Researcher: The target is an ABM domain-containing protein: MPECVAVITEHALLPVVPGREGEFEAAMQRAAPLVAASPGFVRLSVTRGVESPSTYLLVVEWERLEDHTEGFRRSAAYEDWRALLHEFYDPFPVVEHFAPVLDVRA

The starting nanobody, numbered sequentially along its chain, is: EVQLVESGGGLVQPGGSLTLSCAASGFTVSTSVTAWYRQAPGKKRELVAGIDQFGDTLYMDSVKGRFTISRDNAKNSVYLQMNSLRAEDTAVYYCARVLNSRIRIDGLDHWGQGTLVTVSS

A model of the two together, with the target as the first chain:
Amino acid sequence: MPECVAVITEHALLPVVPGREGEFEAAMQRAAPLVAASPGFVRLSVTRGVESPSTYLLVVEWERLEDHTEGFRRSAAYEDWRALLHEFYDPFPVVEHFAPVLDVRA
Amino acid sequence: EVQLVESGGGLVQPGGSLTLSCAASGFTVSTSVTAWYRQAPGKKRELVAGIDQFGDTLYMDSVKGRFTISRDNAKNSVYLQMNSLRAEDTAVYYCARVLNSRIRIDGLDHWGQGTLVTVSS
Repeated sequence: MPECVAVITEHALLPVVPGREGEFEAAMQRAAPLVAASPGFVRLSVTRGVESPSTYLLVVEWERLEDHTEGFRRSAAYEDWRALLHEFYDPFPVVEHFAPVLDVRA
Repeated sequence: EVQLVESGGGLVQPGGSLTLSCAASGFTVSTSVTAWYRQAPGKKRELVAGIDQFGDTLYMDSVKGRFTISRDNAKNSVYLQMNSLRAEDTAVYYCARVLNSRIRIDGLDHWGQGTLVTVSS
């Protein structure tokens, strides 16, 4: 990219209750537009663990940390997000944020 | 060294209340995910409540509206207020730090020794 987009990466391993993966994936499909509509949203990916198929990796890129921590997290959309998704987690996911250091494309 | 020390368990009548405490050292509760789990004899350990660094909370359905998780950042402690207790709430209650590691077998890093709650009619 000719201009480095200084996004903040939201990272969470999502431990889904074994046996509920299909329901979770369907719920995530419905939940994704909620976060995608949030100010400062850049992109979302949800990937399934190869070694641990009941664990998912959530990555959301935000223009600023506060777009996630103050914006989305305090919004009505977040309440809808949690209502769709929180029943699937055991344990409660740990959310961390990362600033860019290196991004190399093929 | 990470330690979690639970206290506040005891014998209580149905409909009663207890407050469980979890004193944490070796990590900061305000930047971590901390959860209460319980295990009754012959049953699997189950998540009761969790609180994350944003103050967001999660509860299992059977305790929602009756139990409240909270924390005191100055005391580096997490609490579980349990109201309207029922016989099925009888269990050993554990406070745990939830670890966000690469591959999670059970997703938990450190446990306390547990505190017994007995709800007896």

Modeller: Every structure and outcome here is a computed prediction about the interface, not a measurement.

Researcher: The first mutant is p.Gln53Asn + p.Asp106Gly + p.Gly107Ile. In the binder's CDR2, Gln53 hydrogen-bonds to the backbone of target Val95. In CDR3, Asp106 grazes target Pro91 and Gly107 has no steady partner. What does this do to binding?

Modeller: It weakens predicted binding, and no reliable pose emerges. The shorter asparagine may fall short of that backbone, but the three substitutions cannot be separated here.

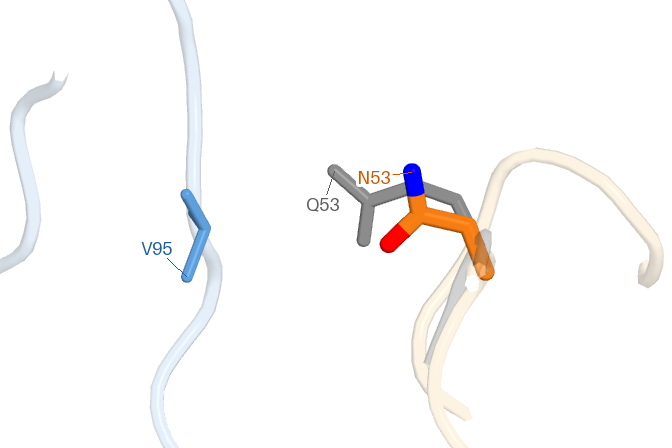
Close-up of p.Gln53Asn near target Val95, with the old side chain gray, the new one orange and target residues blue. Here and below, any dashes link polar atoms that lie close in one sampled model; the description keeps to bonds found in a majority of the models.

Researcher: In CDR2, Gly50 brushes target Phe92, and Leu58 rests against target His86 and Phe92. Is p.Gly50Ala + p.Leu58Phe worse at binding than the current lead?

Modeller: Yes, it is predicted to be worse, and its placement is uncertain. Both substitutions add bulk, which may crowd target Phe92.

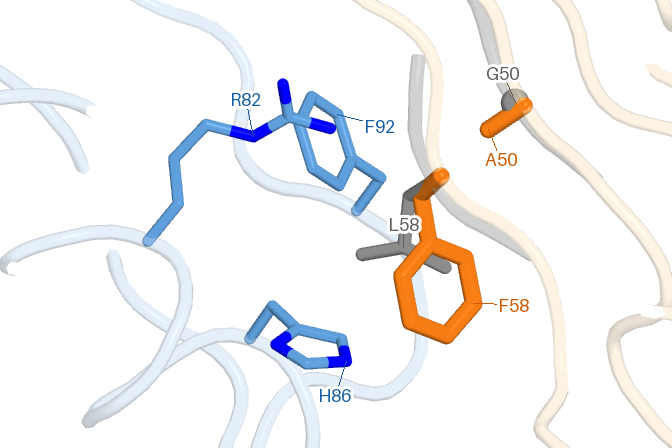
Close-up of p.Gly50Ala + p.Leu58Phe with target Arg82, His86 and Phe92.

Researcher: In CDR3, Asn100 lies against target Val94, hydrogen-bonding to its backbone and to target Glu96. Binder Ser101 skims target Leu13, while Leu108 makes no lasting contact. Can I order p.Asn100Leu + p.Ser101Gly + p.Leu108Tyr without worrying about losing binding?

Modeller: No, binding is expected to drop. There is no dependable pose, but leucine cannot make asparagine's side-chain hydrogen bonds, which may contribute.

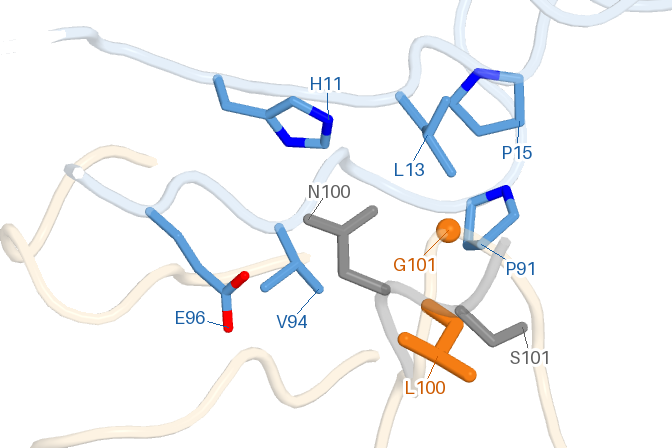
Close-up of p.Asn100Leu + p.Ser101Gly with target residues including Leu13, Val94 and Glu96.

Researcher: Phe54 in CDR2 sits against target Thr69, Arg73 and Val95. Ile51 in CDR2 and Leu99 in CDR3 just reach target Phe92 and Val94, respectively. Does p.Ile51Met + p.Phe54Met + p.Leu99Arg reduce binding?

Modeller: No, predicted binding holds, and the starting design remains the current lead. Met54 keeps the contacts with target Arg73 and Val95, though not Thr69, while Met51 and Arg99 stay marginal. Methionine seems a passable hydrophobic stand-in for the ring.

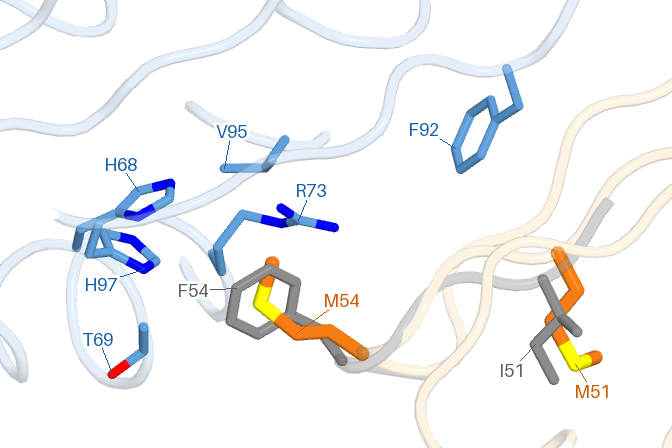
Close-up of p.Ile51Met + p.Phe54Met with target residues including Thr69, Arg73, Phe92 and Val95.

Researcher: Asp52 in CDR2 forms a salt bridge with target Arg73 and, like binder Leu58, leans on target Phe92. Describe the change in predicted affinity from p.Asp52Ile + p.Leu58Met.

Modeller: Predicted affinity falls sharply, leaving no trustworthy pose. A branched, nonpolar side chain may fit poorly beside the target's arginine, although Met58 could share the blame.

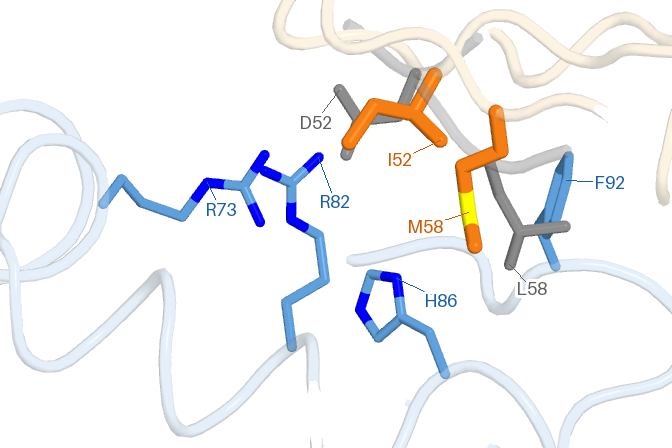
Close-up of p.Asp52Ile + p.Leu58Met with target Arg73, Arg82, His86 and Phe92.

Researcher: Next, p.Asn100Ser + p.Ser101Gly + p.Asp106Gly changes the CDR3 residue bonded to target Val94 and Glu96, plus those grazing target Leu13 and Pro91. What does it do to binding?

Modeller: It weakens modelled binding, and the pose is unresolved. Serine may be too short to bridge the same partners, and the glycines could loosen the loop.

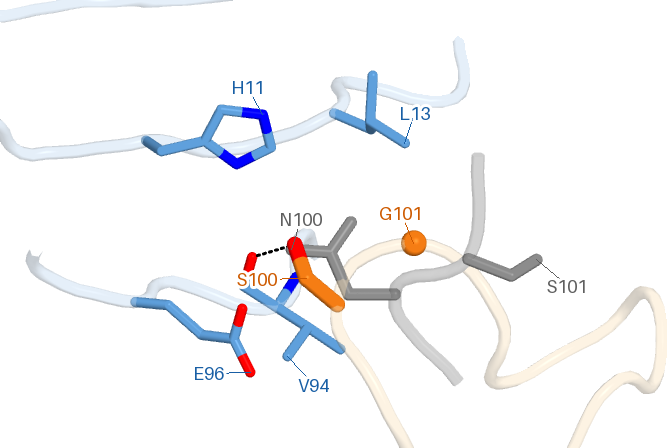
Close-up of p.Asn100Ser + p.Ser101Gly with target His11, Leu13, Val94 and Glu96.

Researcher: Binder Phe54 covers target Thr69, Arg73 and Val95, while Asn100 holds target Val94 and Glu96. Is p.Phe54Gln + p.Asn100His worse than the current lead?

Modeller: Yes, far worse in the prediction, with no clear placement. Glutamine offers less hydrophobic surface and histidine has different hydrogen-bonding geometry, so both loops may suffer.

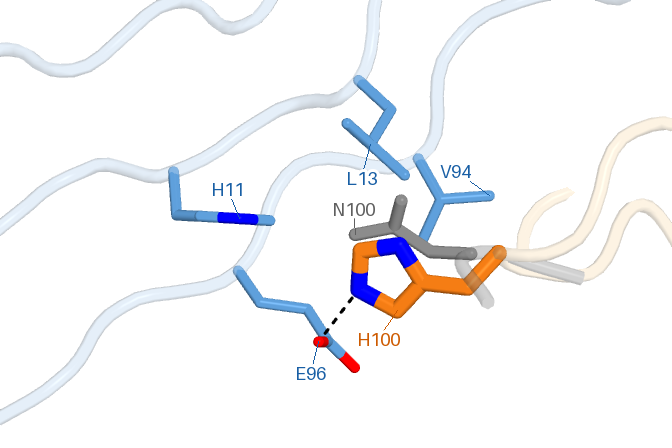
Close-up of p.Asn100His with target His11, Leu13, Val94 and Glu96.

Researcher: With p.Gly50Ala + p.Asn100Gly, the binder gains a methyl where it brushes target Phe92 and loses the amide bonded to target Val94 and Glu96. Can I order it without risking binding?

Modeller: No, expect a large drop. With no credible pose, crowding at position 50 and lost hydrogen bonds at 100 are only plausible causes.

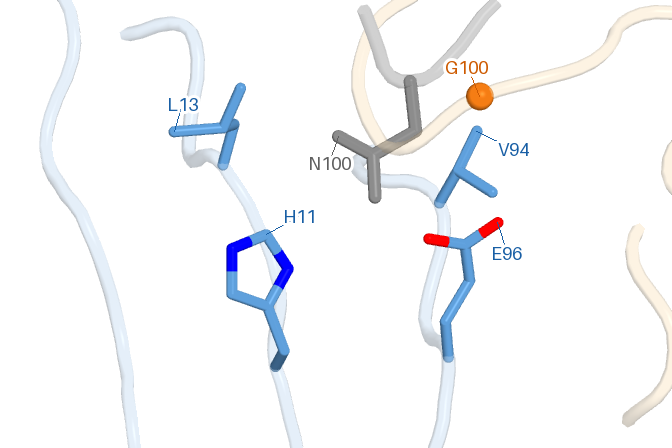
Close-up of p.Asn100Gly with target His11, Leu13, Val94 and Glu96.

Researcher: Asp56 in CDR2 salt-bridges to target Arg73 and Arg82, and both touches and hydrogen-bonds to target Tyr78. Binder Leu58 meets target His86 and Phe92, and Asn100 meets target Val94 and Glu96. Does p.Asp56Trp + p.Leu58Thr + p.Asn100Met reduce binding?

Modeller: Yes, it greatly reduces predicted binding and yields no reliable complex. Bulky, neutral tryptophan probably cannot replace a carboxylate between arginines, though the other substitutions also disturb contact residues.

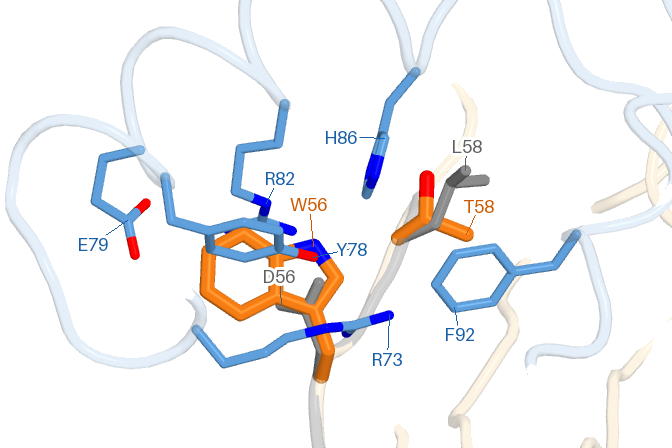
Close-up of p.Asp56Trp + p.Leu58Thr, laid onto the earlier design's pose, with target residues including Arg73, Tyr78, Arg82 and Phe92.

Researcher: Leu99 in CDR3 only grazes target Val94. Describe the change in predicted affinity from p.Leu99Val.

Modeller: Predicted affinity rises, and this mutant becomes the current lead. Val99 is just as marginal, so the contacts do not explain the gain. Its branching near the backbone might help shape the loop.

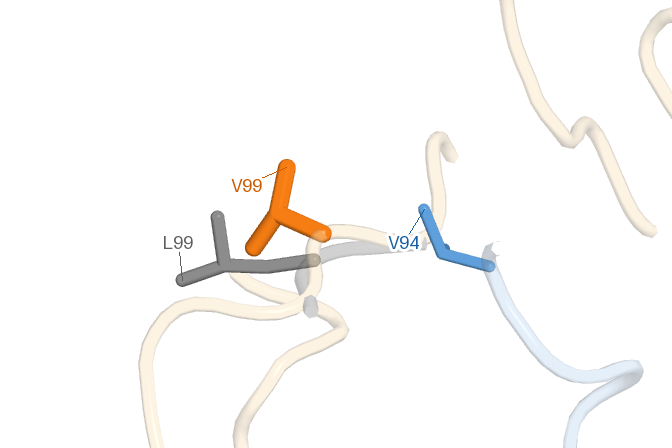
Close-up of p.Leu99Val with target Val94.

Researcher: In CDR3, Val98 nestles against target Pro91 and Val94, while Ile103 and Ile105 have no steady partners. What does p.Val98Ile + p.Ile103Arg + p.Ile105Pro do to binding?

Modeller: It weakens computed binding. Ile98 keeps target Pro91 but trades Val94 for Phe92, which binder Asp56 no longer lies against. Arg103 reaches target Pro18 and Asp90, hydrogen-bonding to the latter's backbone. Extra bulk at 98 or a proline-constrained loop may outweigh those additions.

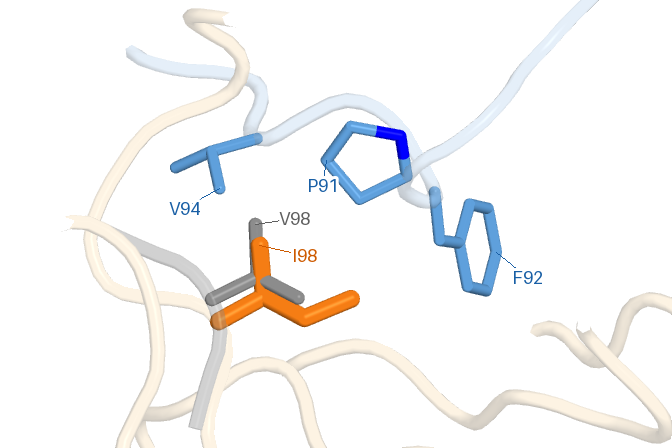
Close-up of p.Val98Ile with target Pro91, Phe92 and Val94.

Researcher: Binder Asp52 pairs with target Arg73 and contacts target Phe92, whereas Gly107 and Asp109 in CDR3 engage nothing consistently. Is p.Asp52Asn + p.Gly107Ile + p.Asp109Met worse than the current lead?

Modeller: No, it is predicted to be better, and all three substitutions carry forward. Asn52 loses the salt bridge but keeps target Phe92. Ile107 settles against target Leu13, Pro15 and Pro91, Met109 joins it on Pro91, and binder Ile105 now meets target Leu13. Covering this hydrophobic patch probably helps, though no single substitution can be credited.

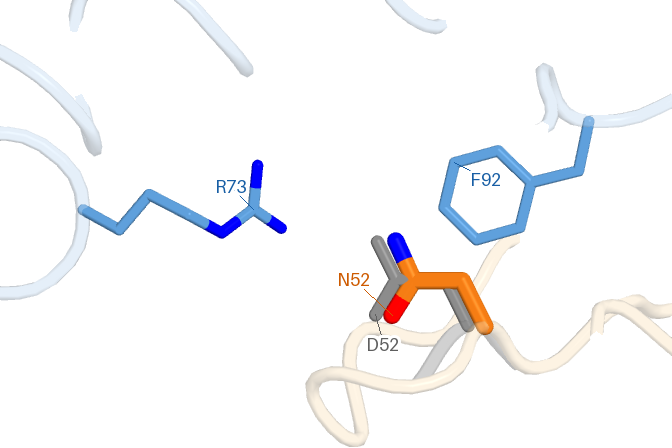
Close-up of p.Asp52Asn with target Arg73 and Phe92.

Researcher: Binder Phe54 now rests on target Arg73 and Val95, and Val98 on target Pro91 and Val94. Can I order p.Phe54Glu + p.Val98Trp without losing binding?

Modeller: No, predicted binding drops steeply, with no settled pose. Glutamate puts charge into a largely nonpolar contact, and tryptophan may overfill the valine's space.

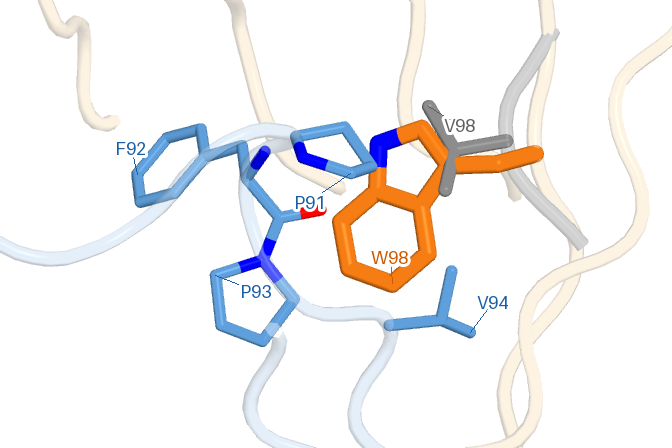
Close-up of p.Val98Trp, laid onto the earlier design's pose, with target Pro91, Phe92, Pro93 and Val94.

Researcher: Binder Gln53 bonds to the backbone of target Val95, and Phe54 lies against target Arg73 and Val95. Does p.Gln53Phe + p.Phe54Gln reduce binding?

Modeller: Yes, modelled binding is much reduced. Phe53 contacts target Val95 without the hydrogen bond, while Gln54 touches target Arg73 and bonds to it through both side chain and backbone. This surface appears to prefer the polar residue at 53 and the hydrophobic one at 54.

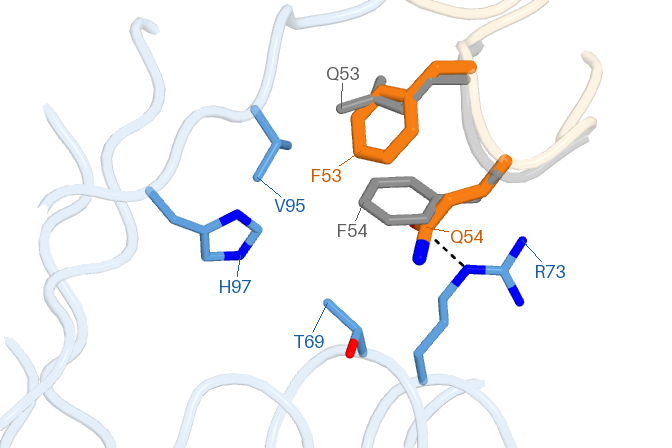
Close-up of p.Gln53Phe + p.Phe54Gln with target Thr69, Arg73, Val95 and His97.

Researcher: Describe the change in predicted affinity from p.Val98Trp alone, replacing the valine against target Pro91 and Val94.

Modeller: Predicted affinity falls a long way, and no convincing pose remains. Tryptophan is therefore enough by itself to cause a large loss, probably because its rings cannot fit there.

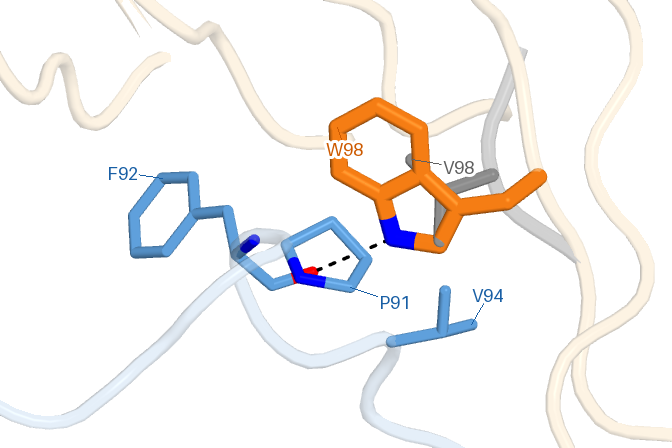
Close-up of p.Val98Trp with target Pro91, Phe92 and Val94.

Researcher: Binder Val98 contacts target Pro91 and Val94, and Val99 skims the latter. Binder Asn100 bonds to target Val94 and Glu96 and now also touches target Leu13. What does p.Val98Ile + p.Val99Leu + p.Asn100Ser do to binding?

Modeller: It weakens predicted binding. Ile98 keeps the same partners, but Ser100 loses the hydrogen bonds and only brushes target Leu13 and Val94. Target Arg82 exchanges its salt bridge with binder Asp56 for a bond to binder Thr57's backbone. The lost polar contacts and the return to Leu99 may both matter.

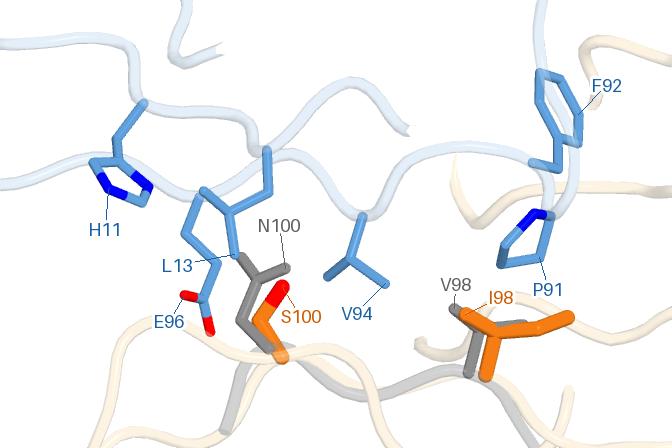
Close-up of p.Val98Ile + p.Asn100Ser with target residues including Leu13, Pro91, Val94 and Glu96.

Researcher: Gly50 in CDR2 makes only glancing contact with target Phe92. Is p.Gly50Ser worse than the current lead?

Modeller: Yes, it is predicted to be far worse. The pose shifts, leaving Ser50 faintly touching target Arg30 and Pro33, and binder Ile105 and Ile107 lose target Leu13. The original arrangement seems to have no room for a side chain here, consistent with both mutants containing Ala50.

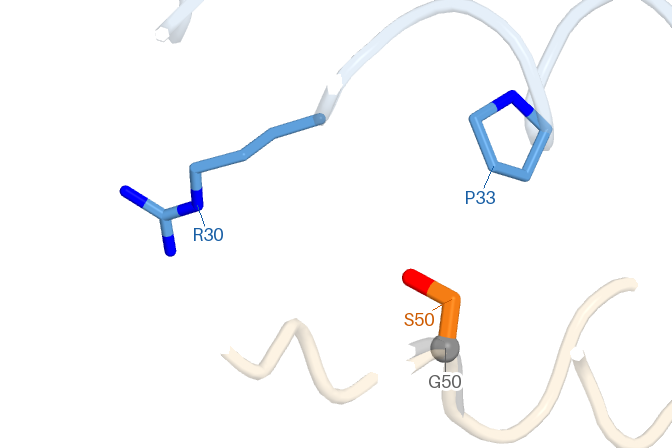
Close-up of p.Gly50Ser, with the old binder laid onto the new pose, beside target Arg30 and Pro33.

Researcher: In CDR3, Asp106 now grazes target Leu13 and Ser52, and Met109 sits on target Pro91. Can I order p.Asp106Gly + p.Met109Phe without worrying about losing binding?

Modeller: Yes, binding is predicted to improve, making this the current lead. Phe109 keeps target Pro91, and Gly106 still grazes target Leu13. Binder Thr57 gains a backbone hydrogen bond to target Arg82, while Leu58 loses target His86. Aromatic rings often sit well against proline, and glycine may ease the loop's turn, but neither effect is isolated.

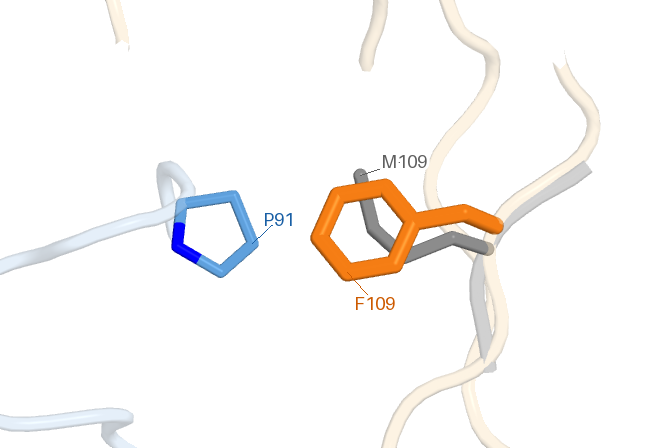
Close-up of p.Met109Phe with target Pro91.

Researcher: Which design is best overall?

Modeller: That last mutant, which differs from the start by p.Asp52Asn + p.Leu99Val + p.Asp106Gly + p.Gly107Ile + p.Asp109Phe. Its predicted binding is far better than the start's, with moderate confidence in the interface. Its sequence is: EVQLVESGGGLVQPGGSLTLSCAASGFTVSTSVTAWYRQAPGKKRELVAGINQFGDTLYMDSVKGRFTISRDNAKNSVYLQMNSLRAEDTAVYYCARVVNSRIRIGILFHWGQGTLVTVSS

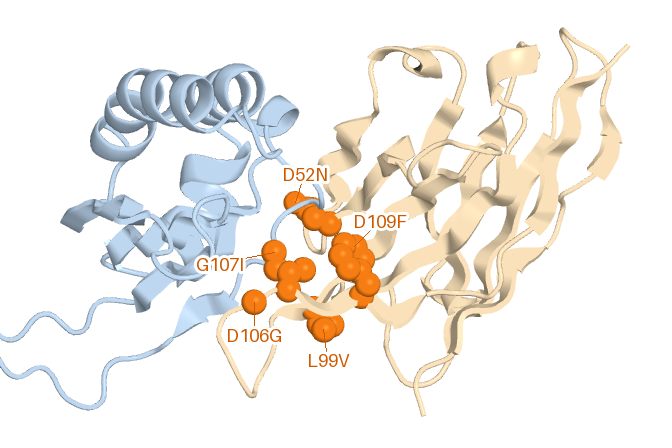
The whole final complex, with the target pale blue, the binder pale orange and side chains that differ from the start as orange spheres.

Researcher: What does this target want from a binder?

Modeller: The predictions favor closely fitted hydrophobic cover over the target loop from Pro91 to Val95, supplied by binder Val33, Phe54, Leu58, Val98 and Phe109. Methionine appears tolerable at 54. Binder Ile105 and Ile107 extend that cover to the target's Leu13 and Pro15 patch, and valine is preferred to leucine at 99.

They also favor polar anchors: binder Asp56 among target Arg73, Tyr78 and Arg82, Gln53 at the backbone of target Val95, and Asn100 at target Glu96. In the final model, binder Arg102 also pairs with that glutamate, and framework Tyr37 and Leu47 meet target Asp90. A small polar residue suits binder position 52, and it need not be charged.

The clearest things to avoid are serine in place of binder Gly50 and tryptophan at 98. Less directly, because those substitutions come in combinations, the predictions disfavor alanine at 50, polar residues at 54, and replacing Gln53, Asp56 or Asn100.